How does a small helical protein hold on to a surface that mixes greasy side chains, an exposed strand edge and scattered charges? The site on this target, an ABM domain-containing protein, poses that problem: nonpolar groups favor burial, while polar groups need new partners when they give up water.

The target sequence is: MLTIIAEIRTKSGGQHRQNVLDAFQKIIPTVLAEDGCHGYEPLVDHKSNASFQTQEPDMIVMLEKWESVAHLEAHLATHHMQAHHEAVKDDVVDVKIKILESGV

The starting design, an 89-residue minibinder, is: SEVEELRRKVEGASLEELIEVAKRIMEISAEKYRRYPSKAFFWFIYIQARAIVEEGEEDEEEVREYLRFLLESLRELIEYAEAAAAAAQ

In silico complex, binder last:
């Protein structure tokens, strides 16, 4: 079981981050039905009064669970992910992918 | 640039030639991702081009349209990544 953290930076201003969130909302049921998917969750900063919180208003953090790298690659090759990437390519500045497992 | 040559080649290509274009997209996108690892869309393009090569799409016009999209995306991403790298120097 892999944990994926995808750090998606969007353009500042306008509706860029909201457009990407709306696009994710449309595909979540489809992605959750994919073989090997055990979690697919877009996250943004919580409204917190904690002084130690780092906040990034143009960031979306994807928290994903996939059975293997092969399942993740099959996911990225789907028609719905192609359509998703086309829909958001003008909103997204940067994407960094971390492929993680339990450290303990 | 090679991406611009590939964009022109796609318009007249047979299905066999389109598969060769997909292989070149894989090579270019993999090279660019190694150079610009913060641009994960290079990896996405690589995976999508690889699916064309490995799954053997039968519809020549669907493959042509898909490769047009990948090549446009690749061109834009290269331009963006190179501009961002130049600004950081």
């Amino acid at each position: 079981m892999l944990t994926i953290i995808a750090e998606i930076r969007t353009k500042s201003g306008g509706q860029h981050r909201q457009n990407v969130l709306d696009a994710f909302q449309k595909i979540i049921p489809t992605v959750l039905a994919e073989d090997g998917c055990h979690g697919y969750e877009p996250l943004v900063d919580h409204k917190s009064n904690a002084s130690f919180q780092t906040q990034e208003p143009d960031m979306i953090v994807m928290l994903e669970k996939w059975e293997s790298v092969a399942h993740l690659e099959a996911h990225l090759a789907t028609h719905h992910m192609q359509a998703h990437h086309e829909a958001v390519k003008d909103d997204v500045v940067d994407v960094k992918i971390k492929i993680l497992e339990s450290g303990v | 640039s090679e991406v611009e040559e590939l964009r022109r080649k796609v318009e007249g290509a047979s299905l066999e030639e389109l598969i060769e274009v997909a292989k070149r997209i894989m090579e270019i996108s993999a090279e660019k991702y190694r150079r610009y690892p913060s641009k994960a869309f290079f990896w996405f393009i690589y995976i999508q081009a690889r699916a064309i090569v490995e799954e053997g799409e039968e519809d020549e016009e669907e493959v042509r349209e898909y490769l047009r999209f990948l090549l446009e995306s690749l061109r834009e991403l290269i331009e963006y990544a190179e501009a961002a790298a130049a600004a950081a120097q």

All structures and effects on binding here are a prediction model's informed guesses, and none has been measured. Each round changes the best binder so far, called the parent.

Is it neutral to put threonine in place of Ser38 and asparagine in place of Trp43? Ser38, in a loop, hydrogen-bonds to the target's Asp94 and Val95 backbone, while Trp43, on helix 3, rests against target Leu72, Leu76 and Ile97.

No, the prediction is worse, with no reliable placement of the binder. Losing a large ring from a nonpolar patch is a plausible cause, though either change could be responsible.

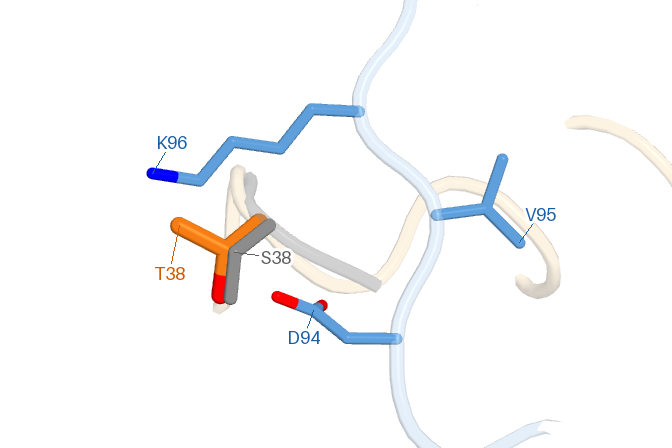
Threonine (orange) in place of Ser38 (gray), overlaid on the parent's pose beside target Asp94, Val95 and Lys96 (blue). Only one of the repeated predictions is pictured each time, with dashes for its possible hydrogen bonds; the text counts only contacts that most of the models share.

Does affinity go up or down with asparagine in place of Ser38, at the target's strand edge, and leucine in place of Gln48, which hydrogen-bonds from helix 3 to target His85?

Down, in the model, and the bound arrangement is uncertain. Leucine cannot make glutamine's hydrogen bond, which may matter, but this round does not separate the changes.

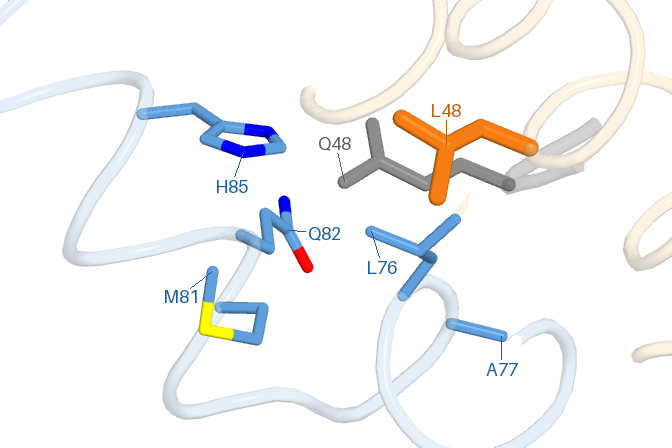
Leucine in place of Gln48, with target Leu76, Gln82 and His85.

Does valine in place of Ser38, the partner of target Asp94, improve binding on its own?

No, predicted binding is weaker, and no convincing complex forms. Valine lacks the hydroxyl and, like threonine, branches near the backbone, which may suit this loop poorly.

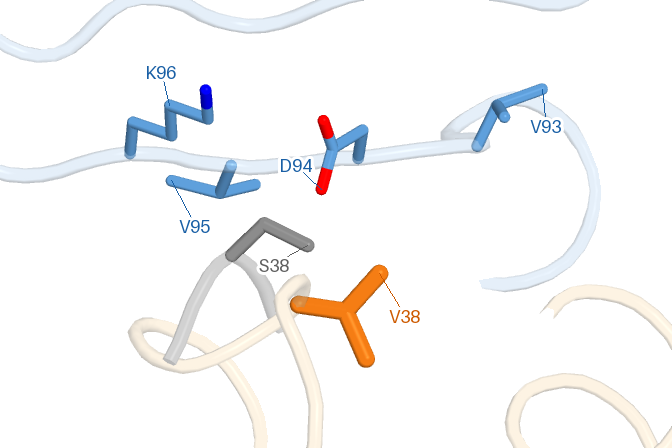
Valine in place of Ser38, overlaid on the parent's pose along target Val93 to Lys96.

Should the binder keep, gain or lose binding with tyrosine in place of Trp43 and glutamate in place of Ala84? The tryptophan covers the target's nonpolar patch, while the alanine, on helix 4, makes no lasting contact.

It is expected to gain a great deal, and this variant becomes the parent. Tyr43 lies against target Leu76 and Glu73 and hydrogen-bonds to the latter, while Glu84 sits near the like-charged target Asp94. The new bond is the more obvious explanation, but neither change can be credited alone.

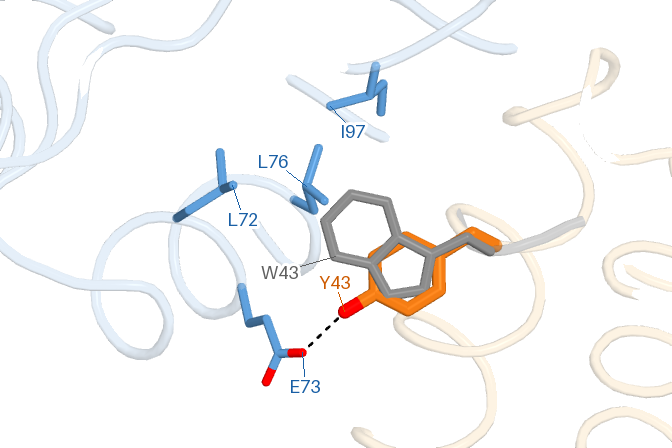
Tyrosine in place of Trp43, with target Leu72, Glu73, Leu76 and Ile97.

Would asparagine in place of Phe41, which presses from helix 3 against target His85, Val92 and Val95, tighten or loosen the grip?

Loosen it, by prediction. Asn41 only grazes His85 and Val95, and the binder's Ser38 and Lys39 lose hydrogen bonds to the target strand. The ring probably both buries surface and steadies the neighboring loop.

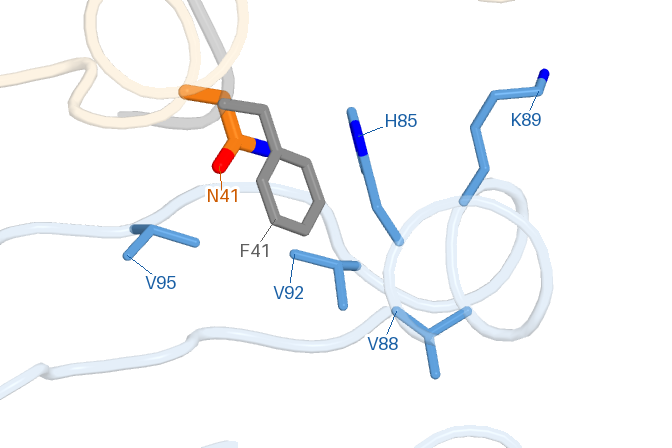
Asparagine in place of Phe41, with target His85, Val92 and Val95.

Is glutamate in place of Phe69, a helix 4 residue lying against target Gln82 and Glu86, a neutral change?

No, it is predicted to help, and it is carried forward. Glu69 hydrogen-bonds to Gln82, and the binder's Ser73 gains a hydrogen bond to Glu86. This polar stretch of the target seems to prefer a polar partner to a bare ring.

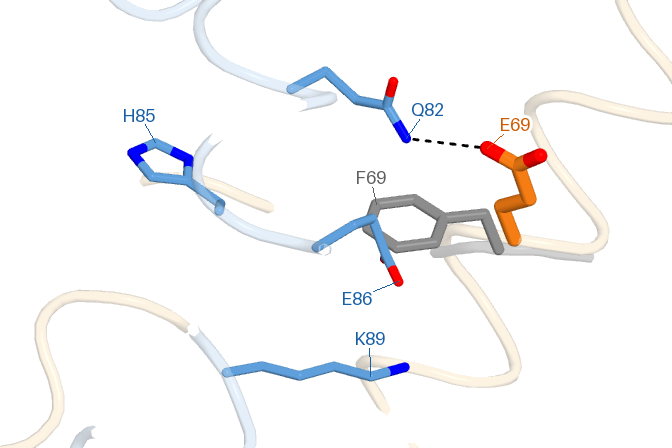
Glutamate in place of Phe69, with target Gln82 and Glu86.

Which way does affinity move with asparagine in place of Tyr43, whose ring meets target Glu73 and Leu76?

Sharply down, in the prediction, leaving no trustworthy pose. Asparagine can form hydrogen bonds, but is probably too short and polar to cover the surface under the ring.

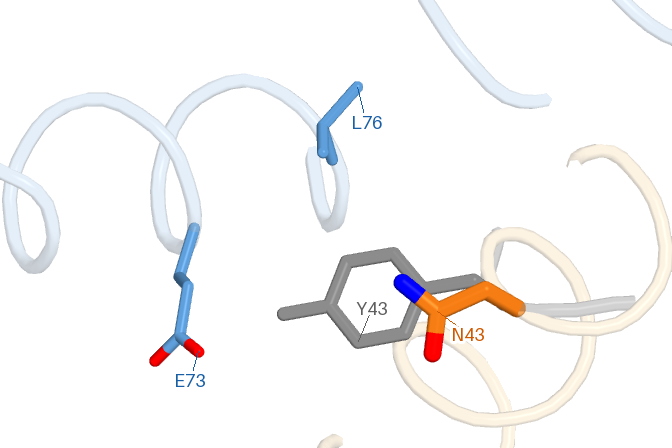
Asparagine in place of Tyr43, with target Glu73 and Leu76.

Does binding improve with glutamine in place of Tyr43 and isoleucine in place of Tyr80? The first tyrosine bonds to target Glu73, while the second, on helix 4, only brushes target Val93.

No, computed binding is far worse, and the binder's position is unresolved. Given the previous round, losing the ring at 43 is the likelier cause, although Ile80 may contribute.

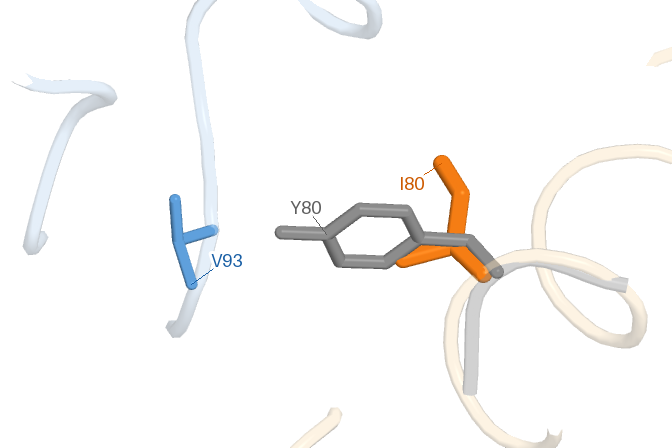
Isoleucine in place of Tyr80, overlaid on the parent's pose near target Val93.

Is binding kept, gained or lost with arginine in place of Glu69, which bonds to target Gln82, and aspartate in place of Glu84, near target Asp94?

It is expected to be kept, and the parent stays. Arg69 forms a salt bridge with target Glu86, while Asp84 remains near Asp94. The binder's Gln48 gains a bond to the target's Leu76 backbone and its Tyr66 meets target His79, but its Ser73 loses the bond to Glu86. These shifts may roughly cancel.

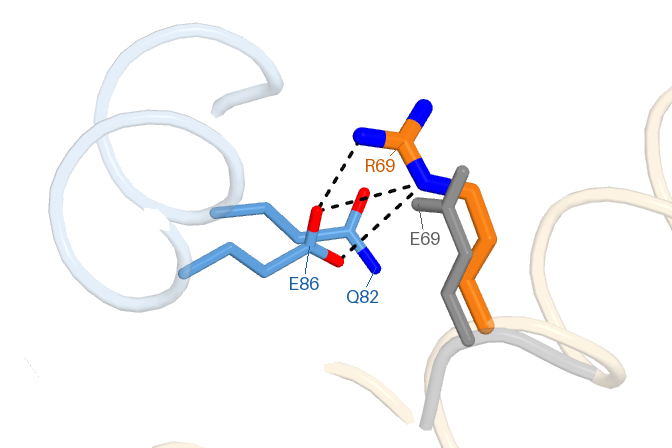
Arginine in place of Glu69, with target Gln82 and Glu86.

Would the grip tighten or loosen with tryptophan in place of Tyr43 and alanine in place of Arg50? Both old residues reach target Glu73 from helix 3, by a hydrogen bond and a salt bridge respectively.

It loosens greatly in the model. Trp43 covers target Leu72, Leu76 and Ile97, but Ala50 finds no steady partner. Removing both polar links to Glu73 at once may explain the loss.

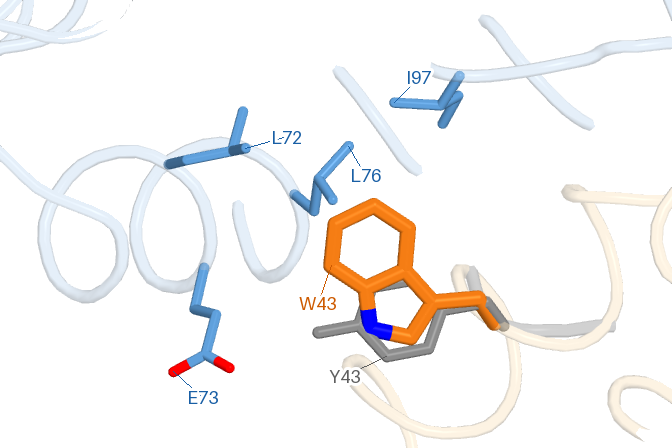
Tryptophan in place of Tyr43, with target Leu72, Glu73, Leu76 and Ile97.

Is it neutral to put tyrosine in place of Pro37 and asparagine in place of Ala40? The loop proline skims target Val95, while the alanine, on helix 3, shares a backbone hydrogen bond with Val95 and nestles against it and Ile97.

No, predicted binding falls steeply, without a dependable pose. Asparagine may crowd a tight nonpolar spot, and losing proline may slacken the loop.

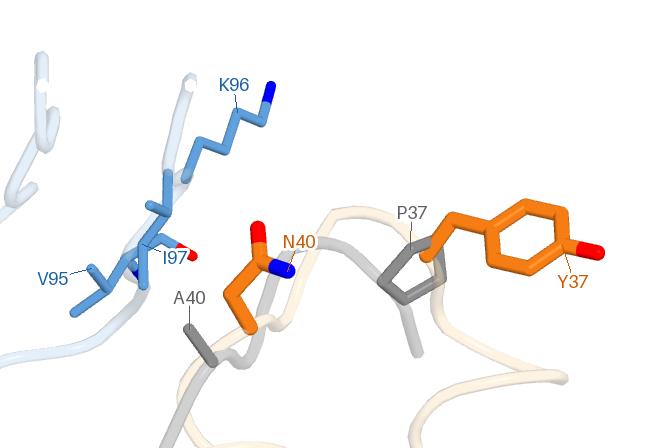
Tyrosine in place of Pro37 and asparagine in place of Ala40, with target Val95, Lys96 and Ile97.

Does affinity rise or fall with aspartate in place of Phe41 and arginine in place of Tyr43? In this parent, Phe41 touches target His85, Lys89, Val92 and Val95, and Tyr43 touches target Glu73 and Leu76.

Predicted affinity falls a long way, and no clear docking emerges. Burying charges where two rings sat is probably costly, even with opposite charges nearby.

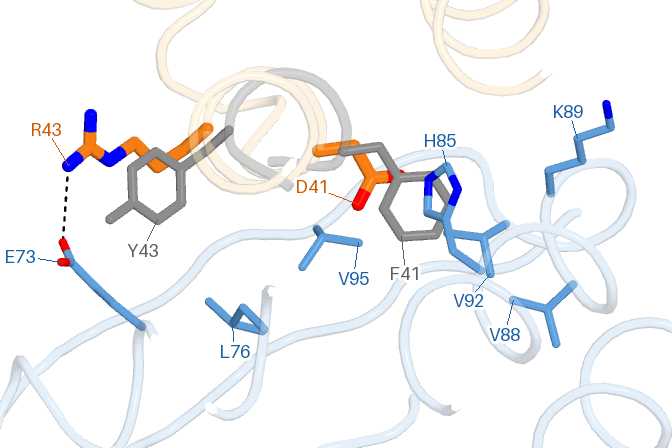
Aspartate in place of Phe41 and arginine in place of Tyr43, with target Glu73, Leu76, Lys89 and Val95.

Does the binder do better with phenylalanine in place of Tyr43, the partner of target Glu73, and lysine in place of Phe44, which sits on helix 3 against target Leu76, His85 and Ile97?

No, it is predicted to bind far worse and cannot be placed reliably. Phenylalanine keeps a ring at 43, so suspicion falls more on lysine's charge in a nonpolar area, though the lost hydroxyl may also count.

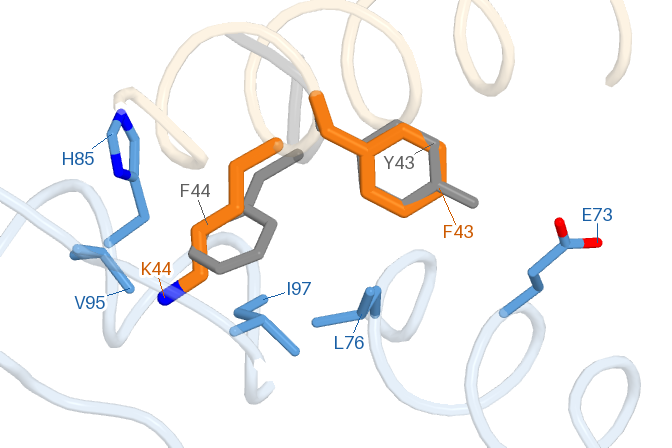
Phenylalanine in place of Tyr43 and lysine in place of Phe44, with target Glu73, Leu76, His85 and Ile97.

Should binding hold, rise or drop with isoleucine in place of Ala40, tucked against target Val95 and Ile97, and proline in place of Arg50, paired with target Glu73?

A large drop is expected, and the pose is uncertain. Isoleucine may be too bulky, while proline removes the positive charge and tends to disrupt helices.

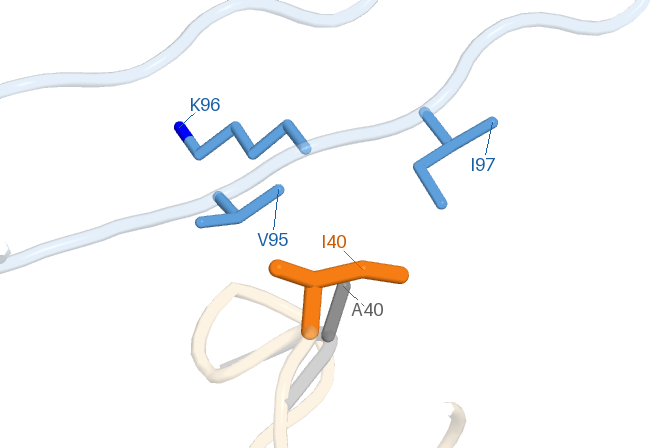
Isoleucine in place of Ala40, overlaid on the parent's pose beside target Val95, Lys96 and Ile97.

Would asparagine in place of Ser38 and tryptophan in place of Tyr43 tighten or loosen the grip? The old residues hydrogen-bond to target Asp94 and Glu73 respectively.

Neither, the model suggests, so the parent stays. Asn38 preserves serine's strand contacts, and Trp43 trades the Glu73 bond for contact with target Leu72 and Ile97, keeping Leu76. This hints that the earlier losses involving these changes owed more to the accompanying Leu48 and Ala50.

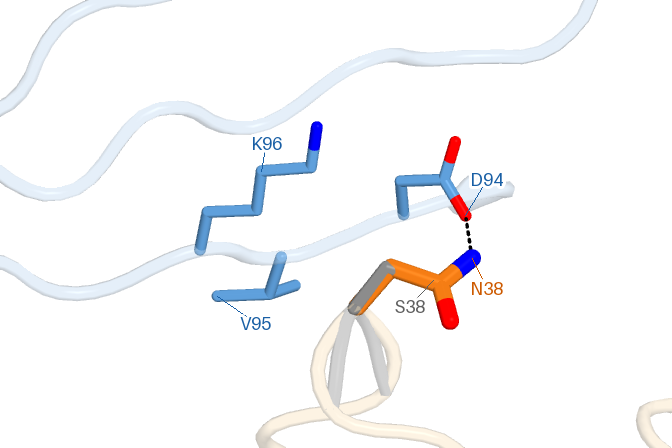
Asparagine in place of Ser38, with target Asp94, Val95 and Lys96.

Is it neutral to combine tryptophan in place of Tyr43, again at target Glu73, with aspartate in place of Ser73, which hydrogen-bonds from helix 4 to target Glu86?

No, it is predicted to be beneficial, and both changes are kept. Trp43 covers the nonpolar patch, while Asp73 touches target His85 and forms a salt bridge with target Lys89. Binder Phe41 leaves Lys89, Phe44 shifts from target Ile97 to Met81, and Gln48 bonds to the target's Leu76 backbone. The salt bridge may outweigh having both Asp73 and Glu69 near the acidic Glu86, though aspartate is not tested alone.

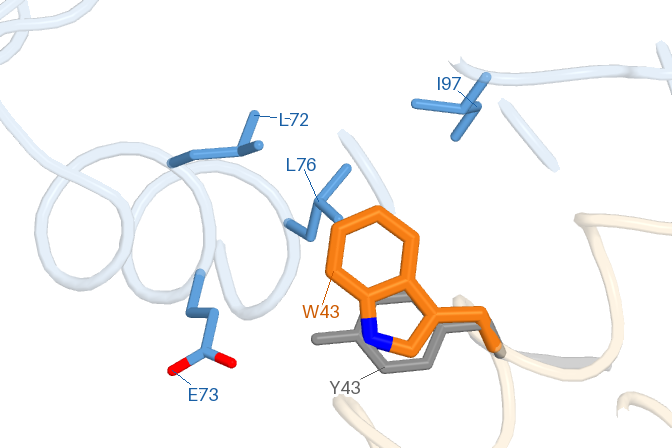
Tryptophan in place of Tyr43, beside target Leu72, Glu73, Leu76 and Ile97.

Which design comes out best overall? This last one does, with predicted binding far better than the start. It differs by Glu69, Asp73 and Glu84, all on helix 4, with position 43 back to tryptophan.

Its sequence is: SEVEELRRKVEGASLEELIEVAKRIMEISAEKYRRYPSKAFFWFIYIQARAIVEEGEEDEEEVREYLRELLEDLRELIEYAEAEAAAAQ

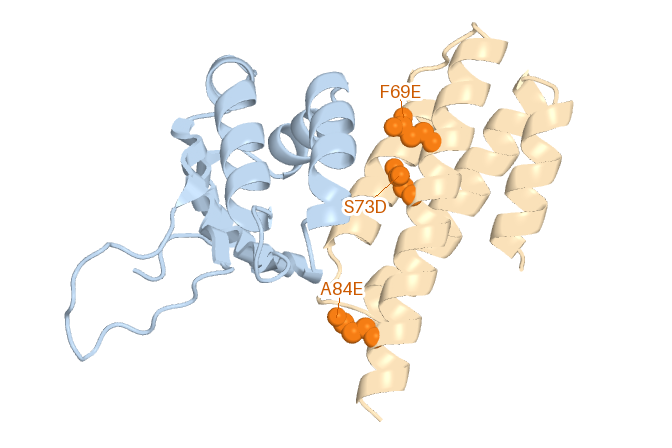
The final complex, with the target pale blue, the binder pale orange and side chains that differ from the start as orange spheres.

So what does this target want from a binder? At its strand edge, the predictions favor backbone pairing with Val95, supported by serine or asparagine at binder position 38 and probably a small residue at 40. Over its nonpolar surface they favor phenylalanine at binder positions 41 and 44 and tryptophan or tyrosine at 43, with Arg50 alongside to meet target Glu73.

Near target Gln82, Glu86 and Lys89, they favor polar partners: glutamate or perhaps arginine at binder position 69, and aspartate at 73. The binder's Glu84 accompanies a large predicted gain that its own contacts do not explain. The predictions argue against trading the central rings for polar or charged side chains and against valine at 38. Less certainly, since these changes come in pairs, they also argue against enlarging the binder's Ala40 or removing its Gln48 or Arg50.